Client: My target is a bacterial metallopeptidase family protein: MVVLSRSEFELFVEQALADLPTEILQHMDNVVITISEWPSARELKRARVVHPRQLFGLYEGIPLTKRRANYNLVTPDRIILYRGPLQAAHRTLPALREQIRRTVVHEIAHHFGISEARIRELGY

My starting design is an 85-residue minibinder: DELLFKMKGGIIVASGDDKQGTLAYLLVQALRRAAEKISPEAARELENLLKGPGPTTLEDLRKFASKYPELMKIYDEFVKEIKAQ

In silico complex, binder last:
């Protein structure tokens, strides 16, 4: 498994996502990437995943009741990346990088209705 | 002490748990909107900070915000909420 500290992993994620295809990046203006160590039981149930080691990421919409009305801000959606499963399942940094990219691309595509055929054309 | 990652293409990777990450994102967006109302120069300064190499921290945002009372008020409100998580 790859071993990065929490802060090294966070920087690695930013670097891995920096050159995603523009068609994907355009959907991320109101999306924030957050990092958790392991999925919770609730998150596993929502993802329909039994084994925590198999859940690498999860797209989560933000409830409208969480607003900052004084600043007229739109609450972002989140993509949660799970550091534990990601590092446990990958033996090299290039493999980890490609899984992080694939995870984010597929979560965005699923949420925004980008076809699997189109995702395949982009190399994911 | 919290980290906000600098982003190419508009992606923010936030440190902390999912609630702290959302609040960190909202802080950045609130500062962007307020800086645009102050001046094009304030807005450009913030964007340069976010686009620079390495992560942008809460301390980096505090230093920027301290130049403008309106931004410092926003910063303090969000950081108080972030620390309450």
């Amino acid at each position: 498994m790859v071993v990065l500290s929490r802060s090294e992993f966070e920087l690695f994620v930013e670097q891995a996502l920096a050159d995603l295809p523009t068609e994907i990046l355009q959907h991320m203006d109101n999306v924030v990437i957050t990092i958790s160590e392991w999925p919770s039981a609730r998150e596993l149930k929502r993802a329909r995943v039994v084994h925590p080691r198999q859940l690498f990421g999860l797209y989560e919409g933000i409830p409208l009741t969480k607003r900052r009305a004084n600043y007229n801000l739109v609450t972002p959606d989140r993509i949660i990346l799970y550091r534990g499963p990601l590092q446990a399942a990958h033996r090299t940094l290039p493999a980890l990088r490609e899984q992080i990219r694939r995870t984010v691309v597929h979560e965005i595509a699923h949420h925004f209705g980008i076809s699997e055929a189109r995702i395949r054309e982009l190399g994911y | 002490d919290e980290l906000l990652f600098k982003m190419k293409g508009g992606i923010i990777v936030a440190s902390g748990d999912d609630k702290q990450g959302t609040l960190a994102y909202l802080l950045v967006q609130a500062l962007r909107r307020a800086a645009e109302k102050i001046s094009p120069e304030a807005a450009r300064e913030l964007e340069n900070l976010l686009k620079g190499p390495g992560p942008t921290t809460l301390e980096d945002l505090r230093k920027f915000a301290s130049k403008y009372p309106e931004l410092m008020k926003i910063y303090d409100e969000f950081v108080k909420e972030i620390k309450a998580q």

How does it sit?

Consultant: The structures and binding outcomes here are all computed predictions, not measurements. The binder's second strand pairs with the target's strand at Ile33. Its first helix lies against target Pro76 and Arg78, and its fourth meets Arg68 and Tyr71 in a target loop.

Client: Does the binder mutation Ala30Val cost us any binding?

Consultant: Yes, predicted binding drops. Ala30, in the first helix, rests against target Tyr71. A branched side chain may crowd that spot, but the mutant has no reliable pose to check.

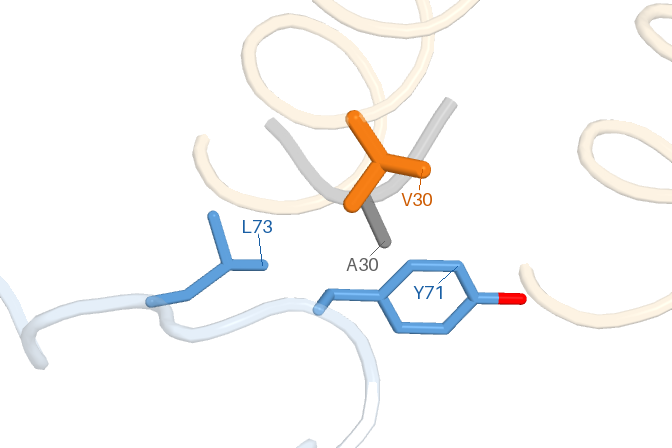
Ala30Val near target Tyr71 and Leu73, with the old side chain gray, the new one orange and target residues blue. The close-ups each come from a single predicted structure, whose polar contacts are dashed; the discussion ignores those that don't recur across predictions.

Client: Is Ile12Met a gain-of-affinity substitution?

Consultant: Yes, modelled affinity improves, so it carries forward. Both residues, in the second strand, touch target Val32 and pair with the Ile33 backbone. The contacts don't explain the gain.

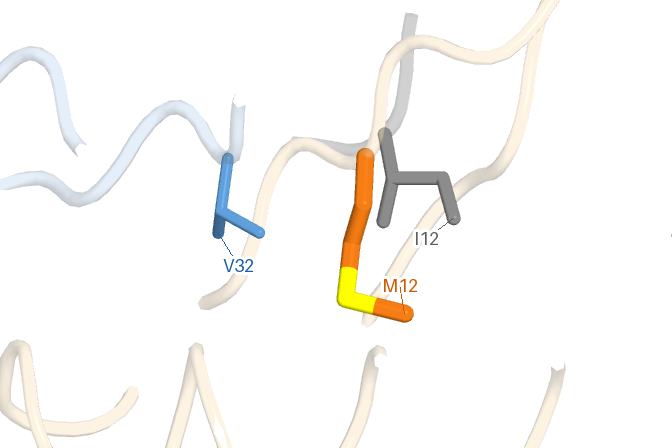
Ile12Met beside target Val32.

Client: True or false: Gly21Lys/Tyr25Trp/Phe78Leu weakens binding.

Consultant: True, it is predicted to be far weaker, with no dependable pose. Beforehand, binder Gly21 sits near target Val32 and Thr34, Tyr25 hydrogen-bonds to target Asp29 and Asn30, and Phe78 meets target Tyr71. Losing the tyrosine hydroxyl could matter, but no single mutation can be blamed.

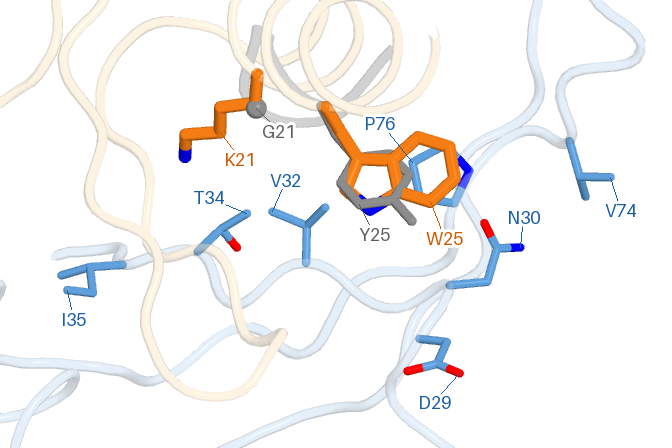
Tyr25Trp and Gly21Lys near target Asp29, Asn30, Val32 and Thr34.

Client: Verdict on Glu77Val?

Consultant: Neutral in the predictions, so Glu77 stays. Valine gives up this fourth-helix residue's hydrogen bond to target Tyr71, suggesting the bond is dispensable.

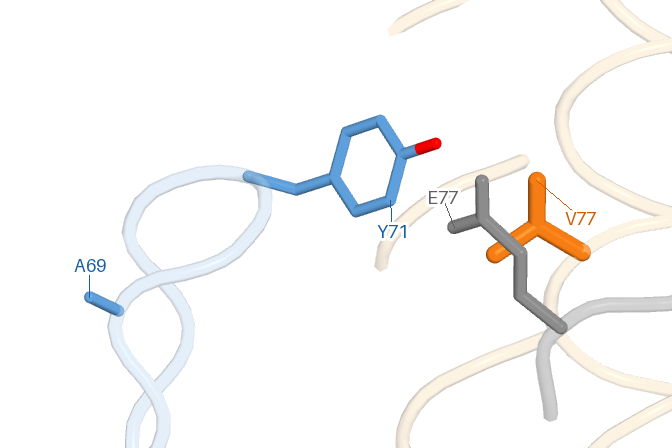
Glu77Val near target Ala69 and Tyr71.

Client: Does Leu4Arg cost us anything?

Consultant: No, predicted binding rises greatly, making this the best design so far. Leucine in this binder loop has no lasting target contact, whereas arginine forms a salt bridge with target Glu10. That attraction seems to outweigh the like charge of target Arg6 nearby.

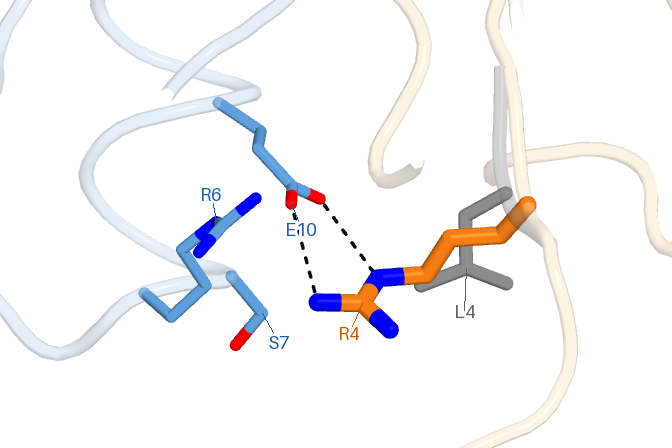
Leu4Arg with target Arg6, Ser7 and Glu10.

Client: Does Gly10Tyr gain affinity?

Consultant: No, computed affinity falls sharply. Binder Gly10, just before the second strand, makes backbone hydrogen bonds with target Asn30 and Val31. Tyrosine loses them and leans on target Asp29 instead. The pairing may need a backbone shape that glycine adopts more easily.

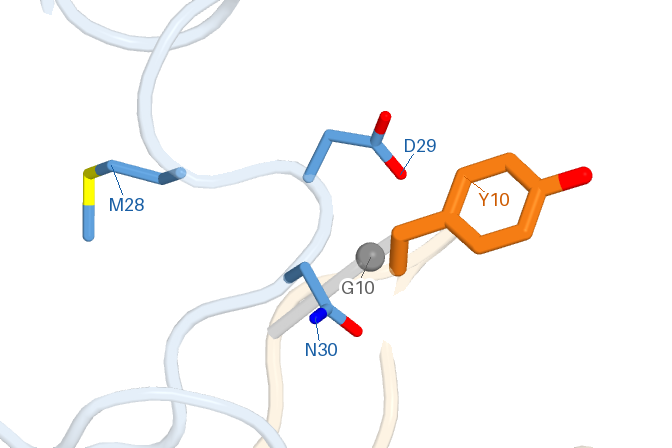
Gly10Tyr near target Met28, Asp29 and Asn30.

Client: True or false: Lys19Glu makes a weaker binder.

Consultant: False; predicted binding barely shifts, and the mutant is set aside. Neither residue at this first-helix position holds a target contact, which may be why charge reversal is tolerated.

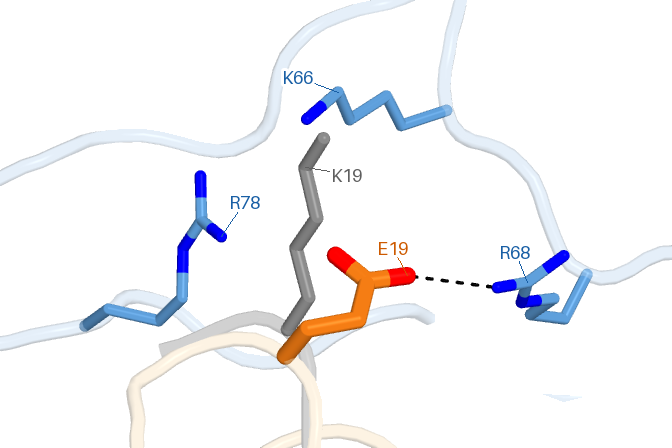
Lys19Glu with target Lys66, Arg68 and Arg78.

Client: Verdict on Lys6Tyr?

Consultant: Neutral, as modelled, so Lys6 stays. On the first strand, lysine lies against target Glu14, and tyrosine also reaches Glu10 and Leu11. A backbone bond from binder Gly10 to target Val31 disappears, perhaps offsetting the broader contact.

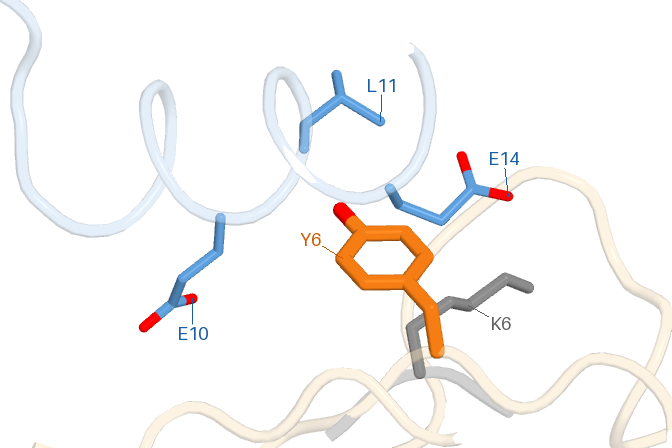
Lys6Tyr beside target Glu10, Leu11 and Glu14.

Client: Is there a cost to Asp17Gln?

Consultant: Yes, predicted binding declines. Asp17, in the loop after the second strand, only grazes target Thr34, and glutamine has no stable partner. Backbone pairing is lost at target Val31 and gained at Ile35, so the loop may influence how the strand sits.

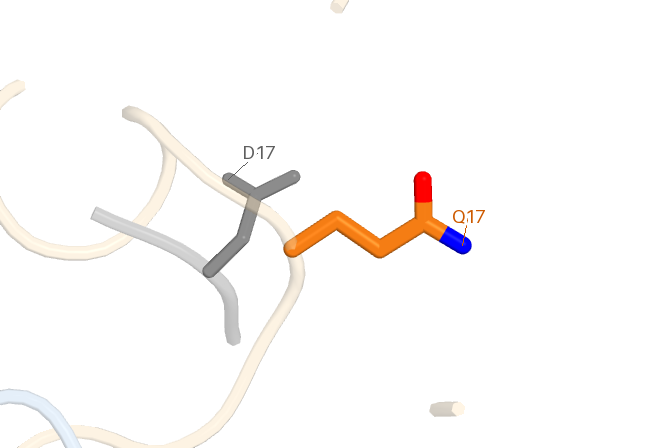
Asp17Gln, with no target residue close enough to draw.

Client: Does Asp18Pro/Lys19Glu/Gly21Gln raise affinity?

Consultant: Yes, modelled affinity improves, and all three first-helix mutations carry forward. Proline trades aspartate's salt bridge with target Arg78 for a backbone hydrogen bond, and removes a negative charge near target Glu60. Gln21 adds hydrogen bonds to target Thr34 and Arg78, while Glu19 remains unengaged. Less repulsion and better polar contacts could both help, but their shares can't be separated.

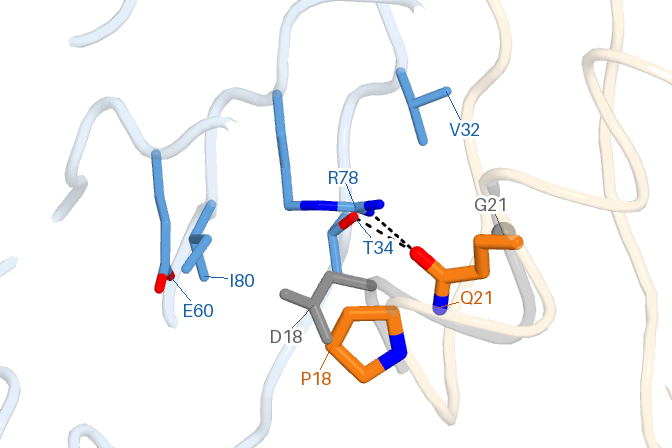
Asp18Pro and Gly21Gln near target Thr34, Glu60 and Arg78.

Client: True or false: going back with Arg4Leu weakens binding.

Consultant: True, predicted binding is much weaker. In the best design so far, Arg4 merely brushes target Ser7, and leucine makes no lasting contact. The earlier salt bridge may therefore be only part of arginine's value. The mutant also loses backbone pairing with target Val31.

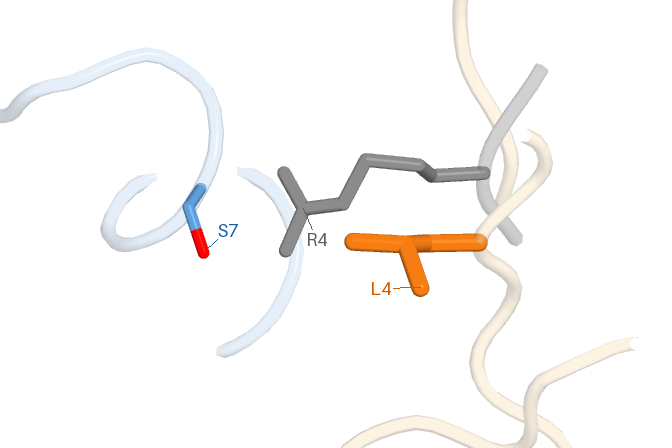
Arg4Leu near target Ser7.

Client: Verdict on Asp17Thr?

Consultant: Strongly detrimental in the predictions. Neither residue holds on to the target, yet backbone bonds to target Val31 and Ile33 are lost. As with glutamine, I infer that aspartate better supports the loop adjoining the strand.

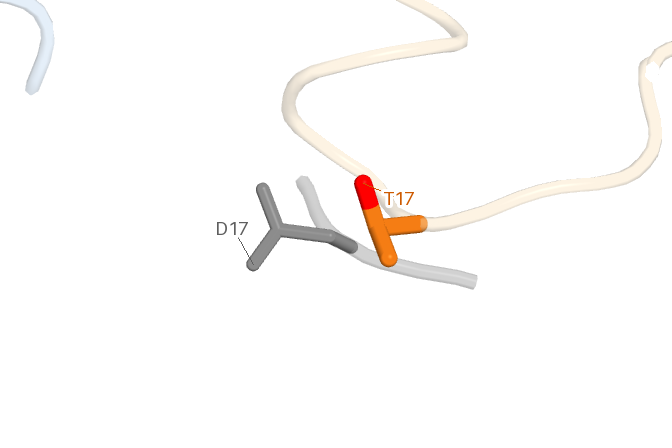
Asp17Thr, with no target residue within drawing range.

Client: Does Glu19Phe cost us binding?

Consultant: Yes, the expected loss is large. Neither side chain engages the target steadily, though pairing with target Val31 disappears. Since lysine and glutamate perform alike, this position may prefer a polar residue, but the mechanism is unclear.

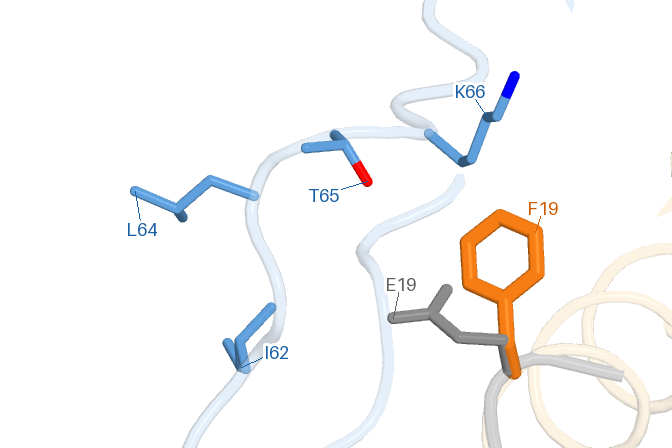
Glu19Phe with target Ile62, Leu64, Thr65 and Lys66.

Client: Is Met12Trp/Pro18Gln/Gln29Glu a gain in affinity?

Consultant: No, computed affinity drops steeply. Trp12 still touches target Val32 but loses the Val31 backbone bond, and first-helix Glu29 largely lets go of target Leu73. Gln18 hydrogen-bonds to target Ser36 and Arg78, while binder Gln21 loses its own hydrogen bonds. Any of the three could be responsible.

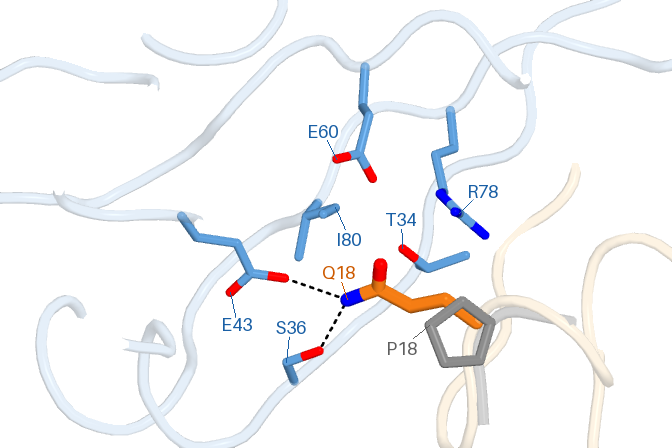
Pro18Gln near target Thr34, Ser36 and Arg78.

Client: True or false: Val13Ile/Leu26Glu/Arg33Gln makes a weaker binder.

Consultant: True, it is predicted to be weaker. On the binder's strand, Ile13 loses valine's contacts with target Glu10 and Ile35. In the first helix, Glu26 gains a salt bridge to target Arg68 but leaves Leu73, and Gln33 loses arginine's hydrogen bonds to the target backbone at Tyr71 and Asn72. The new contacts apparently fail to compensate, though no mutation is isolated.

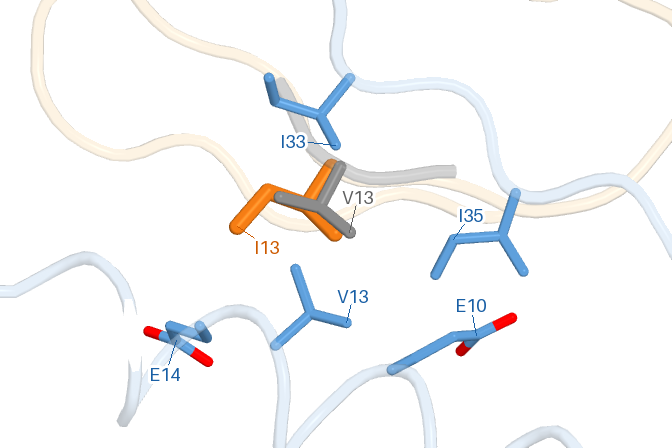
Binder Val13Ile among target Glu10, Val13, Glu14, Ile33 and Ile35.

Client: Verdict on Met12Leu?

Consultant: Beneficial, as modelled, and it is kept. Leucine preserves the contact with target Val32 and the backbone bonds to Val31 and Ile33. Elsewhere, binder Gly16 pairs with target Ile35, and Arg4 regains its salt bridge. Leucine's shape may seat the strand better than methionine's or isoleucine's.

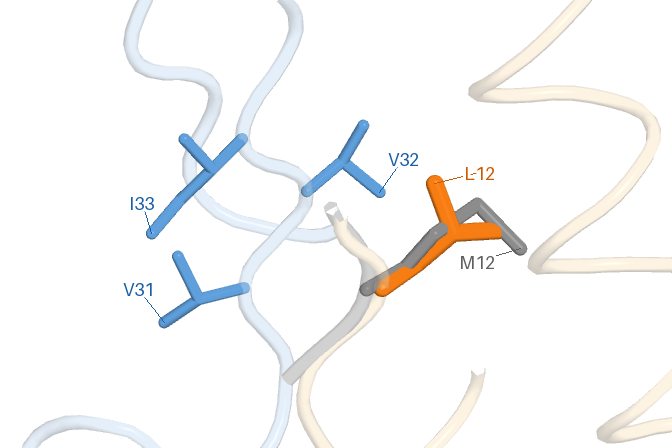
Met12Leu against target Val31, Val32 and Ile33.

Client: Does Ser15Gly cost us anything?

Consultant: Yes, predicted binding weakens. Ser15, ending the second strand, hydrogen-bonds to target Arg6 and Glu10, while glycine manages only a backbone bond to Glu10. Binder Gly16 also loses its pairing with target Ile35. The missing hydroxyl and added flexibility may both contribute.

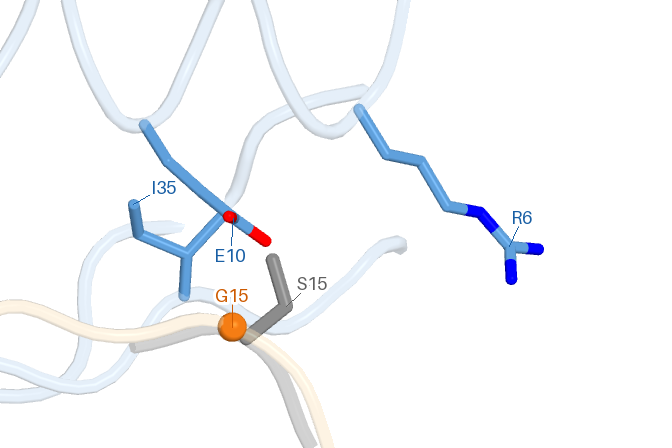
Ser15Gly near target Arg6, Glu10 and Ile35.

Client: Which design is best overall?

Consultant: The one with Leu4Arg/Ile12Leu/Asp18Pro/Lys19Glu/Gly21Gln. Its interface is confidently modelled, and it is predicted to bind far better than the start: DELRFKMKGGILVASGDPEQQTLAYLLVQALRRAAEKISPEAARELENLLKGPGPTTLEDLRKFASKYPELMKIYDEFVKEIKAQ

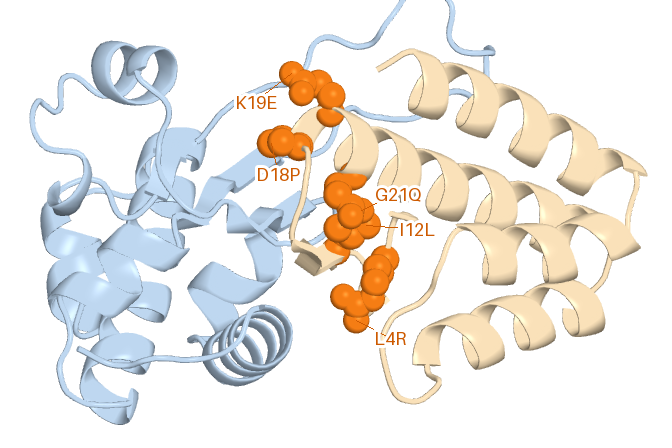
The final complex, with the target pale blue, the binder pale orange and side chains that differ from the start as orange spheres.

Client: So what does this target want from a binder?

Consultant: The predictions favor backbone pairing along target Asn30 to Ile35. On the binder, that goes with glycine at 10, leucine at 12 against target Val32, and serine at 15 bonding to target Arg6 and Glu10. Arginine at 4, within reach of target Glu10, is strongly preferred to leucine.

In the first helix, they favor Pro18, Glu19 and Gln21 as a set, and small Ala30 against target Tyr71. Binder Tyr25, Leu26 and Arg33 supply packing and hydrogen bonds to the target's loops, though their replacements are only seen in combinations.

They argue against bulk at binder positions 10 and 30, phenylalanine at 19, and glutamine or threonine in place of Asp17. Even a residue with little target contact may not be free to change.